The surface covered by the binder, on an antibiotic biosynthesis monooxygenase from Nitrososphaeria, combined helices, strands and a loop, with aromatic and aliphatic side chains lying beside charged ones. The binder was a nanobody, numbered here sequentially along its chain rather than by an antibody scheme.

Target sequence: MEKTNENSSFRVLATLEAKSESRQELMDFLVSLVIPARKEEGNISYDLYRSTQNPNEFLFDEVWRTKGDFDRHYDSLKSQNNRERVRGLLAKPLEINTYLRVTE

Starting nanobody: QVKLQESGGGLVQPGESLTLSCAVSVRNFWLFTLGWYRQAPGKQREMVASISPSGSTKYLDSVKGRFTVSRDNTKNTVKLQMNSLKPEDTAIYYCNADRGLWGPDYNYWGQGTQVTVSS

The predicted pose of the binder on its target:
Amino acid sequence: MEKTNENSSFRVLATLEAKSESRQELMDFLVSLVIPARKEEGNISYDLYRSTQNPNEFLFDEVWRTKGDFDRHYDSLKSQNNRERVRGLLAKPLEINTYLRVTE
Amino acid sequence: QVKLQESGGGLVQPGESLTLSCAVSVRNFWLFTLGWYRQAPGKQREMVASISPSGSTKYLDSVKGRFTVSRDNTKNTVKLQMNSLKPEDTAIYYCNADRGLWGPDYNYWGQGTQVTVSS
């Protein structure tokens, strides 16, 4: 029988890669997002990681109660008008993948 | 390949309705802000309506109450219901999909569909 858990919260993994010369500036900006995001309605967790294999790579691991809660978070980030500044710090496009938990 | 395909344009009389539809072949469609823009001869392109990932909408003042934008994330479509059409609504209508947040923009445009409201 299928063991998919439809009660799973909504998980988001967002990967960013800095240009080497901009690594610290990107990291400082990304860190600044953590506390505010954790205070948003529907946020279960919001964590930033730096890759052990590529020092320019960062990962947000986010868990939201619903997809709608993440959608509101995403809209809020877009409205903050940081696009131009952050675009200059990245080596490649932001990558976003989403998941539902299949285990308890 | 990213593809935005508009449909539903045409010639109508004042007071009639049209529904524009746009099929959007992009990865992660649900992350895009979707919009309808129009350009009349001799005028600059203007935003008519938009709908965000969370479902928040914005409208050009002159179309508020007459036009309704909606999205279907299962069919990857955005629609514009256009009621009480007026001659000044005559224009080429363009579908837009914009995911830009940080880094290079994912900002795509359709080819446009003509809407003509007879005078």

Every structure, and every gain, loss or neutral effect, was a computational estimate and not a measurement. Each round mutated the reference, meaning the best design up to that point, and was compared with it.

## Round 1: L31W

L31W was predicted to weaken affinity for the target. The binder's Leu31, in CDR1, had rested against the target's Phe70, Tyr74 and Ile96. Tryptophan gave no reliable pose, perhaps because its double ring was too bulky for that site. The starting design remained the reference.

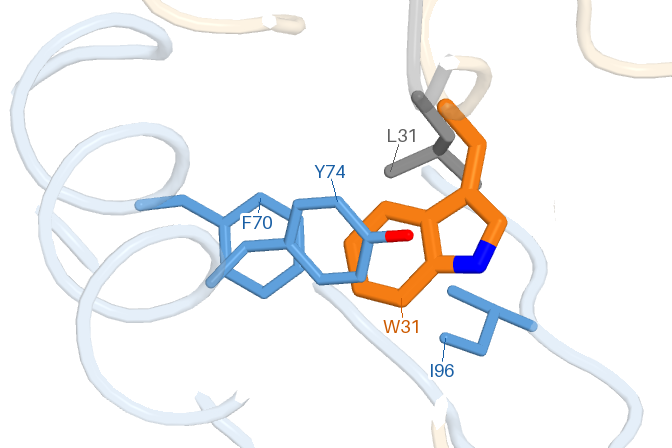
L31W beside the target's Phe70, Tyr74 and Ile96, with the old side chain gray, the new one orange and target residues blue. These views use one predicted model apiece and draw its polar contacts as dashes; only those that persist from model to model count as bonds in the text.

## Round 2: T33D/G103D

With T33D/G103D, predicted recognition of the target improved. In CDR1, Thr33 had hydrogen-bonded to the target's Lys78, and aspartate turned this into a salt bridge. In CDR3, Gly103 had only grazed the target's Arg87, whereas Asp103 lay against its Pro93. The charge pairing was a plausible benefit, but neither mutation was tested alone. Both were carried forward.

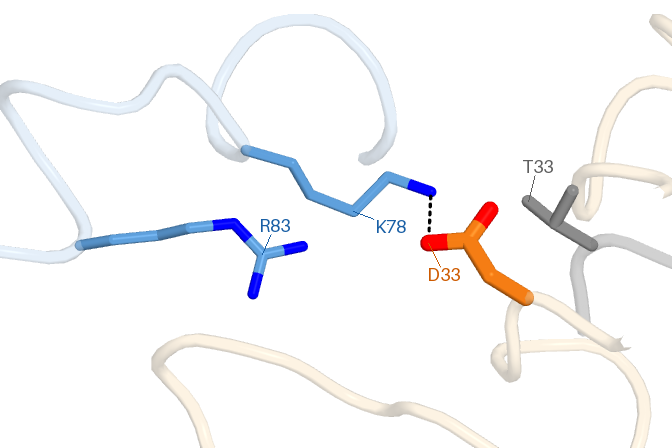
T33D with the target's Lys78 and Arg83.

## Round 3: L31G/S54H

For L31G/S54H, the model expected binding to fall sharply. Glycine removed the side chain that met the target's Phe70, Tyr74 and Ile96, while histidine replaced a CDR2 serine hydrogen-bonded to the target's Asp75. No dependable pose emerged, and either change could have been responsible. The pair was dropped.

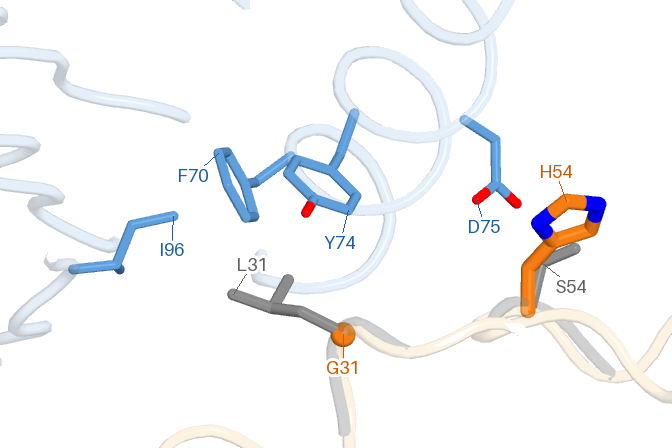
L31G/S54H laid onto the earlier design's pose, with the target's Phe70, Tyr74, Asp75 and Ile96.

## Round 4: W102I

The W102I binder was modelled as likely looser than the reference. Trp102, in CDR3, had reached the target's Leu16, Phe29, Tyr74, Leu77 and Leu94, with a backbone hydrogen bond to the last. Isoleucine touched only Pro93 and Leu94. It was hydrophobic but apparently too short to fill the pocket, and tryptophan stayed.

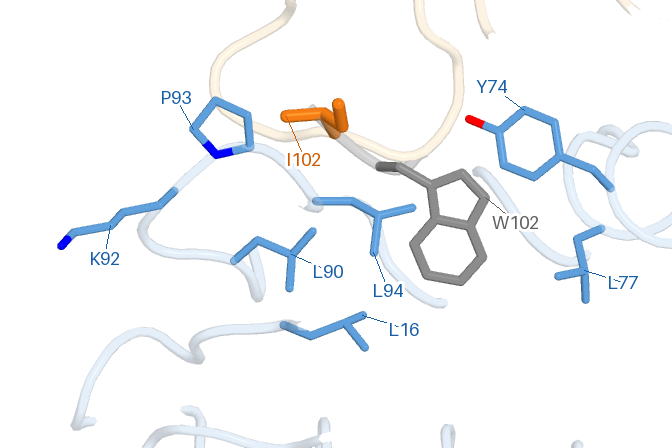
W102I with the target's Leu16, Tyr74, Leu77, Leu90, Lys92, Pro93 and Leu94.

## Round 5: S54D

S54D probably impaired binding, according to the prediction. The binder's Ser54 had hydrogen-bonded to the target's Asp75 through both hydroxyl and backbone. Aspartate lost those bonds and set one negative charge close to another, a likely source of repulsion. Serine was retained.

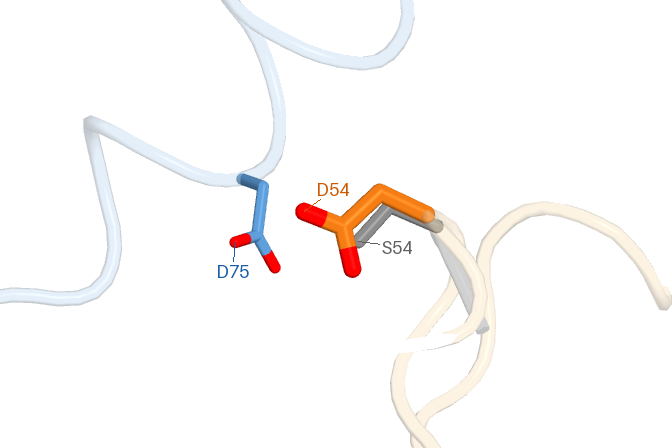
S54D with the target's Asp75.

## Round 6: W30L/D103A

In summary, W30L/D103A was a large predicted setback. The binder's Trp30, in CDR1, had covered the target's Lys67, Phe70 and Thr98, and its Asp103 had touched the target's Pro93. With both side chains reduced, the pose became uncertain. Losing the broad aromatic face may have mattered, but the effects could not be separated. Neither mutation was kept.

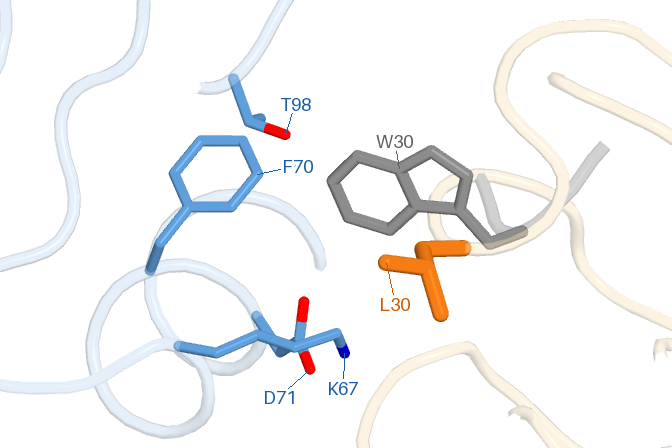
W30L with the target's Lys67, Phe70, Asp71 and Thr98.

## Round 7: Y106D

Y106D left predicted affinity about as it was. Tyr106, in CDR3, had hydrogen-bonded to the target's Arg87, and aspartate found no lasting partner. Elsewhere, the backbones of the binder's Leu31 and Arg99 gained hydrogen bonds to the target's Lys78, while the binder's Leu101 lost some packing. These shifts may have balanced out, and the reference stood.

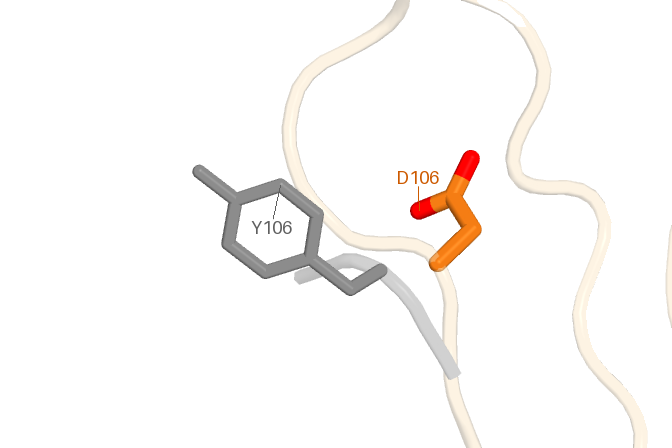
Y106D with the old binder laid onto the new pose, and no target residue close enough to be drawn.

## Round 8: S54E

When S54E was made, predicted recognition deteriorated. Glutamate replaced the hydroxyl that bonded to the target's Asp75 with a longer acidic side chain, and no trustworthy pose resulted. As with aspartate, a lost hydrogen bond and like charges were plausible causes. The mutation was discarded.

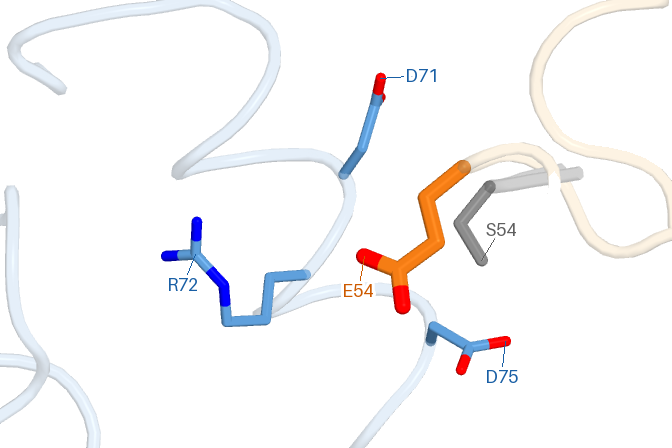
S54E with the target's Asp71, Arg72 and Asp75.

## Round 9: Y106G

For Y106G, the model expected binding to hold. Glycine gave up the tyrosine's hydrogen bond and merely brushed the target's Arg87, which instead formed a salt bridge with the binder's Asp98 and a hydrogen bond with the backbone of its Gly100. The tyrosine thus seemed dispensable, though removing it gained nothing and the reference was unchanged.

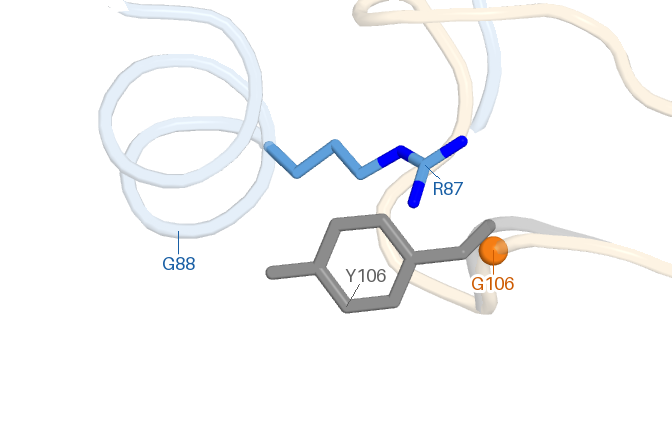
Y106G with the target's Arg87 and Gly88.

## Round 10: S54K

The S54K binder came out of the model likely looser than the reference. Lysine lay against the target's Asp71 but lost serine's hydrogen bonds to Asp75. A positive charge might have seemed suited to these acidic neighbours, yet both charge signs had now fared worse. This suggested that the small hydroxyl's fit mattered more than charge, and Ser54 stayed.

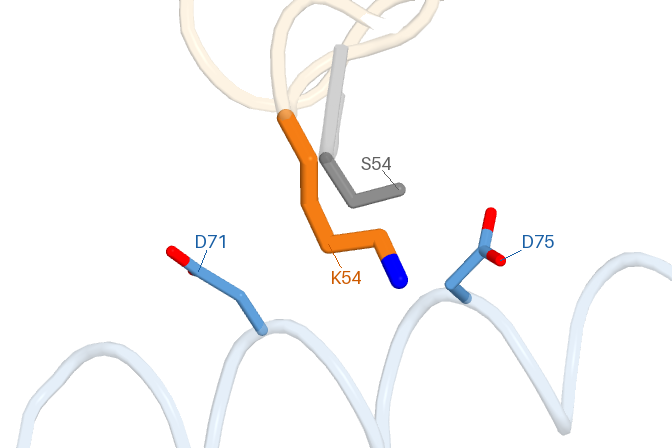
S54K with the target's Asp71 and Asp75.

## Round 11: W102K

W102K probably impaired binding severely, by the model's estimate. It put a flexible, charged side chain in place of the ring lodged among the target's Leu16, Phe29, Tyr74, Leu77 and Leu94, and no convincing pose was found. Lysine presumably lacked the bulk, as isoleucine had, and was also costly to bury. It was not adopted.

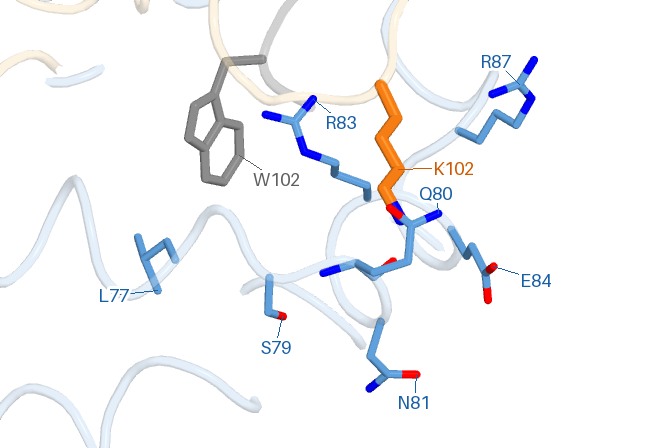
W102K laid onto the earlier design's pose, with the target's Leu77, Ser79, Gln80, Asn81, Arg83, Glu84 and Arg87.

## Round 12: P104D

On balance, P104D was a predicted improvement. Pro104, in CDR3, had leaned on the target's Lys92 and Pro93, while aspartate made no persistent contact, so its own contacts did not explain the gain. Elsewhere, the backbones of the binder's Leu31 and Gly100 gained hydrogen bonds to the target's Tyr74 and Arg83, respectively, although the binder's Leu101 lost some packing. Removing proline may have let the loop settle differently. The new reference was T33D/G103D/P104D.

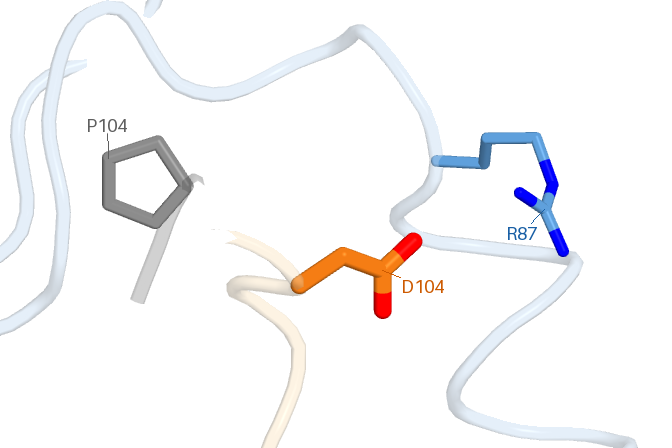
P104D with the old binder laid onto the new pose, and the target's Arg87.

## Round 13: D103E

D103E weakened the computed affinity. The binder's Asp103 now only skimmed the target's Pro93, and the longer glutamate pressed against it with the same charge. The backbone hydrogen bond to the target's Tyr74 passed from the binder's Leu31 to its Arg99. These small changes offered no clear explanation. Aspartate was kept.

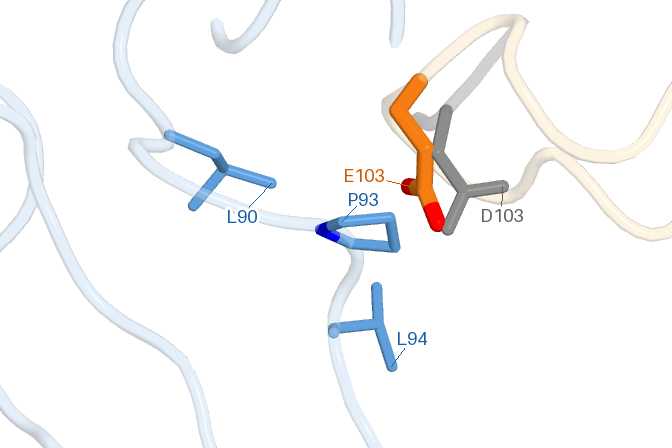
D103E with the target's Leu90, Pro93 and Leu94.

## Round 14: R99F/W102I

Under R99F/W102I, predicted recognition deteriorated greatly. Arg99, in CDR3, had hydrogen-bonded to the backbone of the target's Leu94, whereas phenylalanine could only rest against that residue. Ile102 met the target's Leu90, Pro93 and Leu94 but abandoned the pocket around Leu16 and Phe29, along with tryptophan's hydrogen bond to the Leu77 backbone. W102I had already fared worse alone on an earlier reference, so the share due to R99F was unclear. Both were dropped.

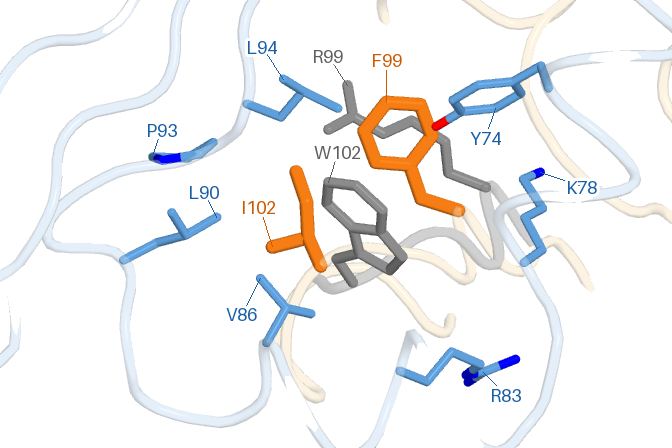
R99F/W102I with the target's Tyr74, Lys78, Arg83, Val86, Leu90, Pro93 and Leu94.

## Round 15: L31F/Y106L

For L31F/Y106L, the model expected binding to drop steeply. Phe31 kept leucine's contacts with the target's Tyr74 and Ile96 and added Phe70 and Thr98, while Leu106 touched the target's Pro93 as tyrosine had. However, the binder's Ser54 lost its backbone bond to the target's Asp75 and its contact with Arg72. Earlier tolerance at position 106 pointed toward the larger ring at 31, without isolating it. The reference stood.

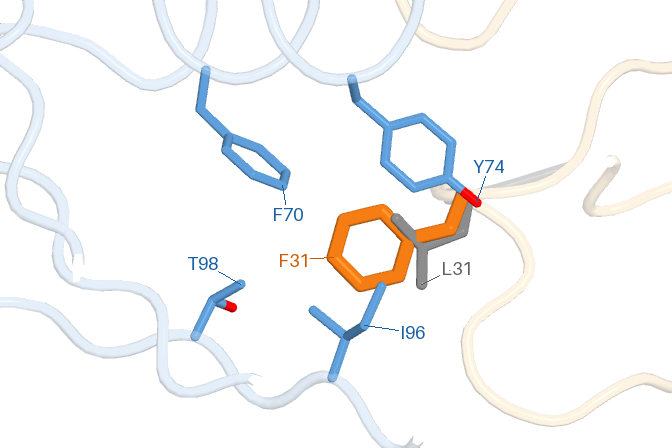
L31F with the target's Phe70, Tyr74, Ile96 and Thr98.

## Round 16: R99L

The R99L binder was predicted to be much looser than the reference. Leucine could not reproduce arginine's hydrogen bond to the backbone of the target's Leu94, and it scarcely reached Tyr74 and Lys78. The binder's Leu31 and Trp102 also lost hydrogen bonds. New salt bridges from its Asp98 and Asp104 to the target's Arg83 evidently did not compensate. Arginine stayed, apparently valuable as a long hydrogen-bond donor.

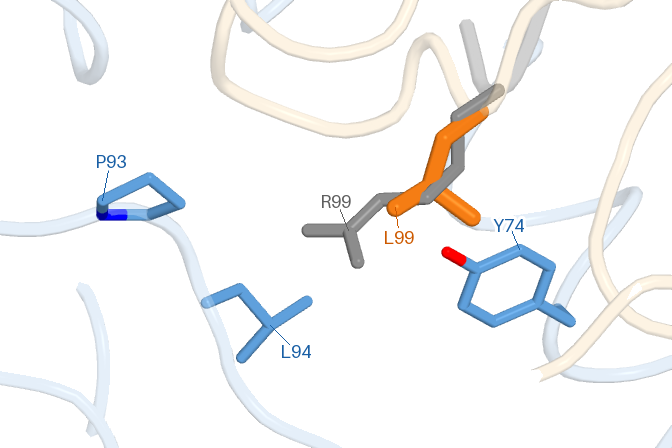
R99L with the target's Tyr74, Pro93 and Leu94.

## Round 17: P53V

P53V probably improved binding, as modelled. Pro53, in CDR2, had sat against the target's Tyr74, and valine kept that contact while also reaching Asp71. Its branched side chain may have fitted the helix surface better, with the neighbouring Ser54 still bonded to the target's Asp75. The mutation was carried forward.

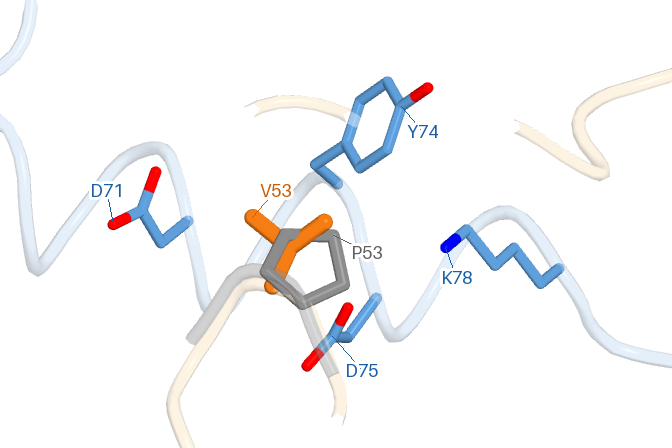
P53V with the target's Asp71, Tyr74, Asp75 and Lys78.

## What the predictions favored

The best design was T33D/P53V/G103D/P104D. It was predicted to bind far better than the starting nanobody, with moderate confidence in the modelled interface.

Final nanobody: QVKLQESGGGLVQPGESLTLSCAVSVRNFWLFDLGWYRQAPGKQREMVASISVSGSTKYLDSVKGRFTVSRDNTKNTVKLQMNSLKPEDTAIYYCNADRGLWDDDYNYWGQGTQVTVSS

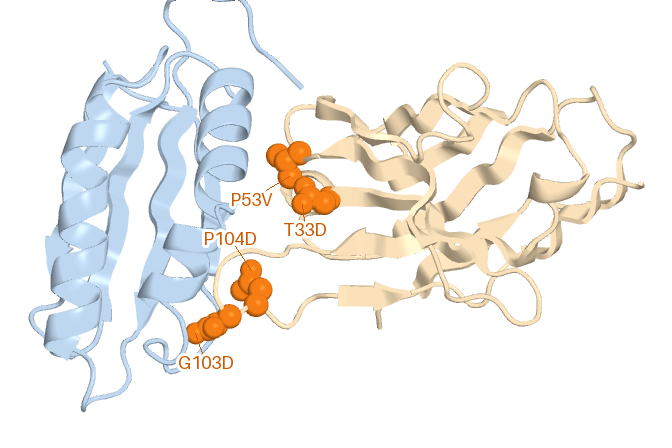
The whole final complex, with the target pale blue, the binder pale orange and side chains that differ from the start as orange spheres.

In CDR3, the predictions favored a large aromatic residue, Trp102, in the pocket lined by the target's Leu16, Phe29, Leu30, Leu33, Leu77, Val86 and Leu94. They also favored Arg99 as a donor to the target's Leu94 backbone. Aspartate was preferred to glutamate at binder position 103 and to proline at 104, while position 106 tolerated aspartate or glycine.

In CDR1 and CDR2, the favored arrangement placed Leu31 against the target's Tyr74 and Ile96, Val53 against its Asp71 and Tyr74, and the small hydroxyl of Ser54 at its Asp75. Trp30 covered the target's Phe70, and Asp33 paired with its Lys78 despite lying near Asp75, though both binder positions were changed only in double mutants.

The predictions argued against smaller or charged side chains at binder position 102, hydrophobic replacements at 99, bulky rings at 31, and a charge of either sign at 54.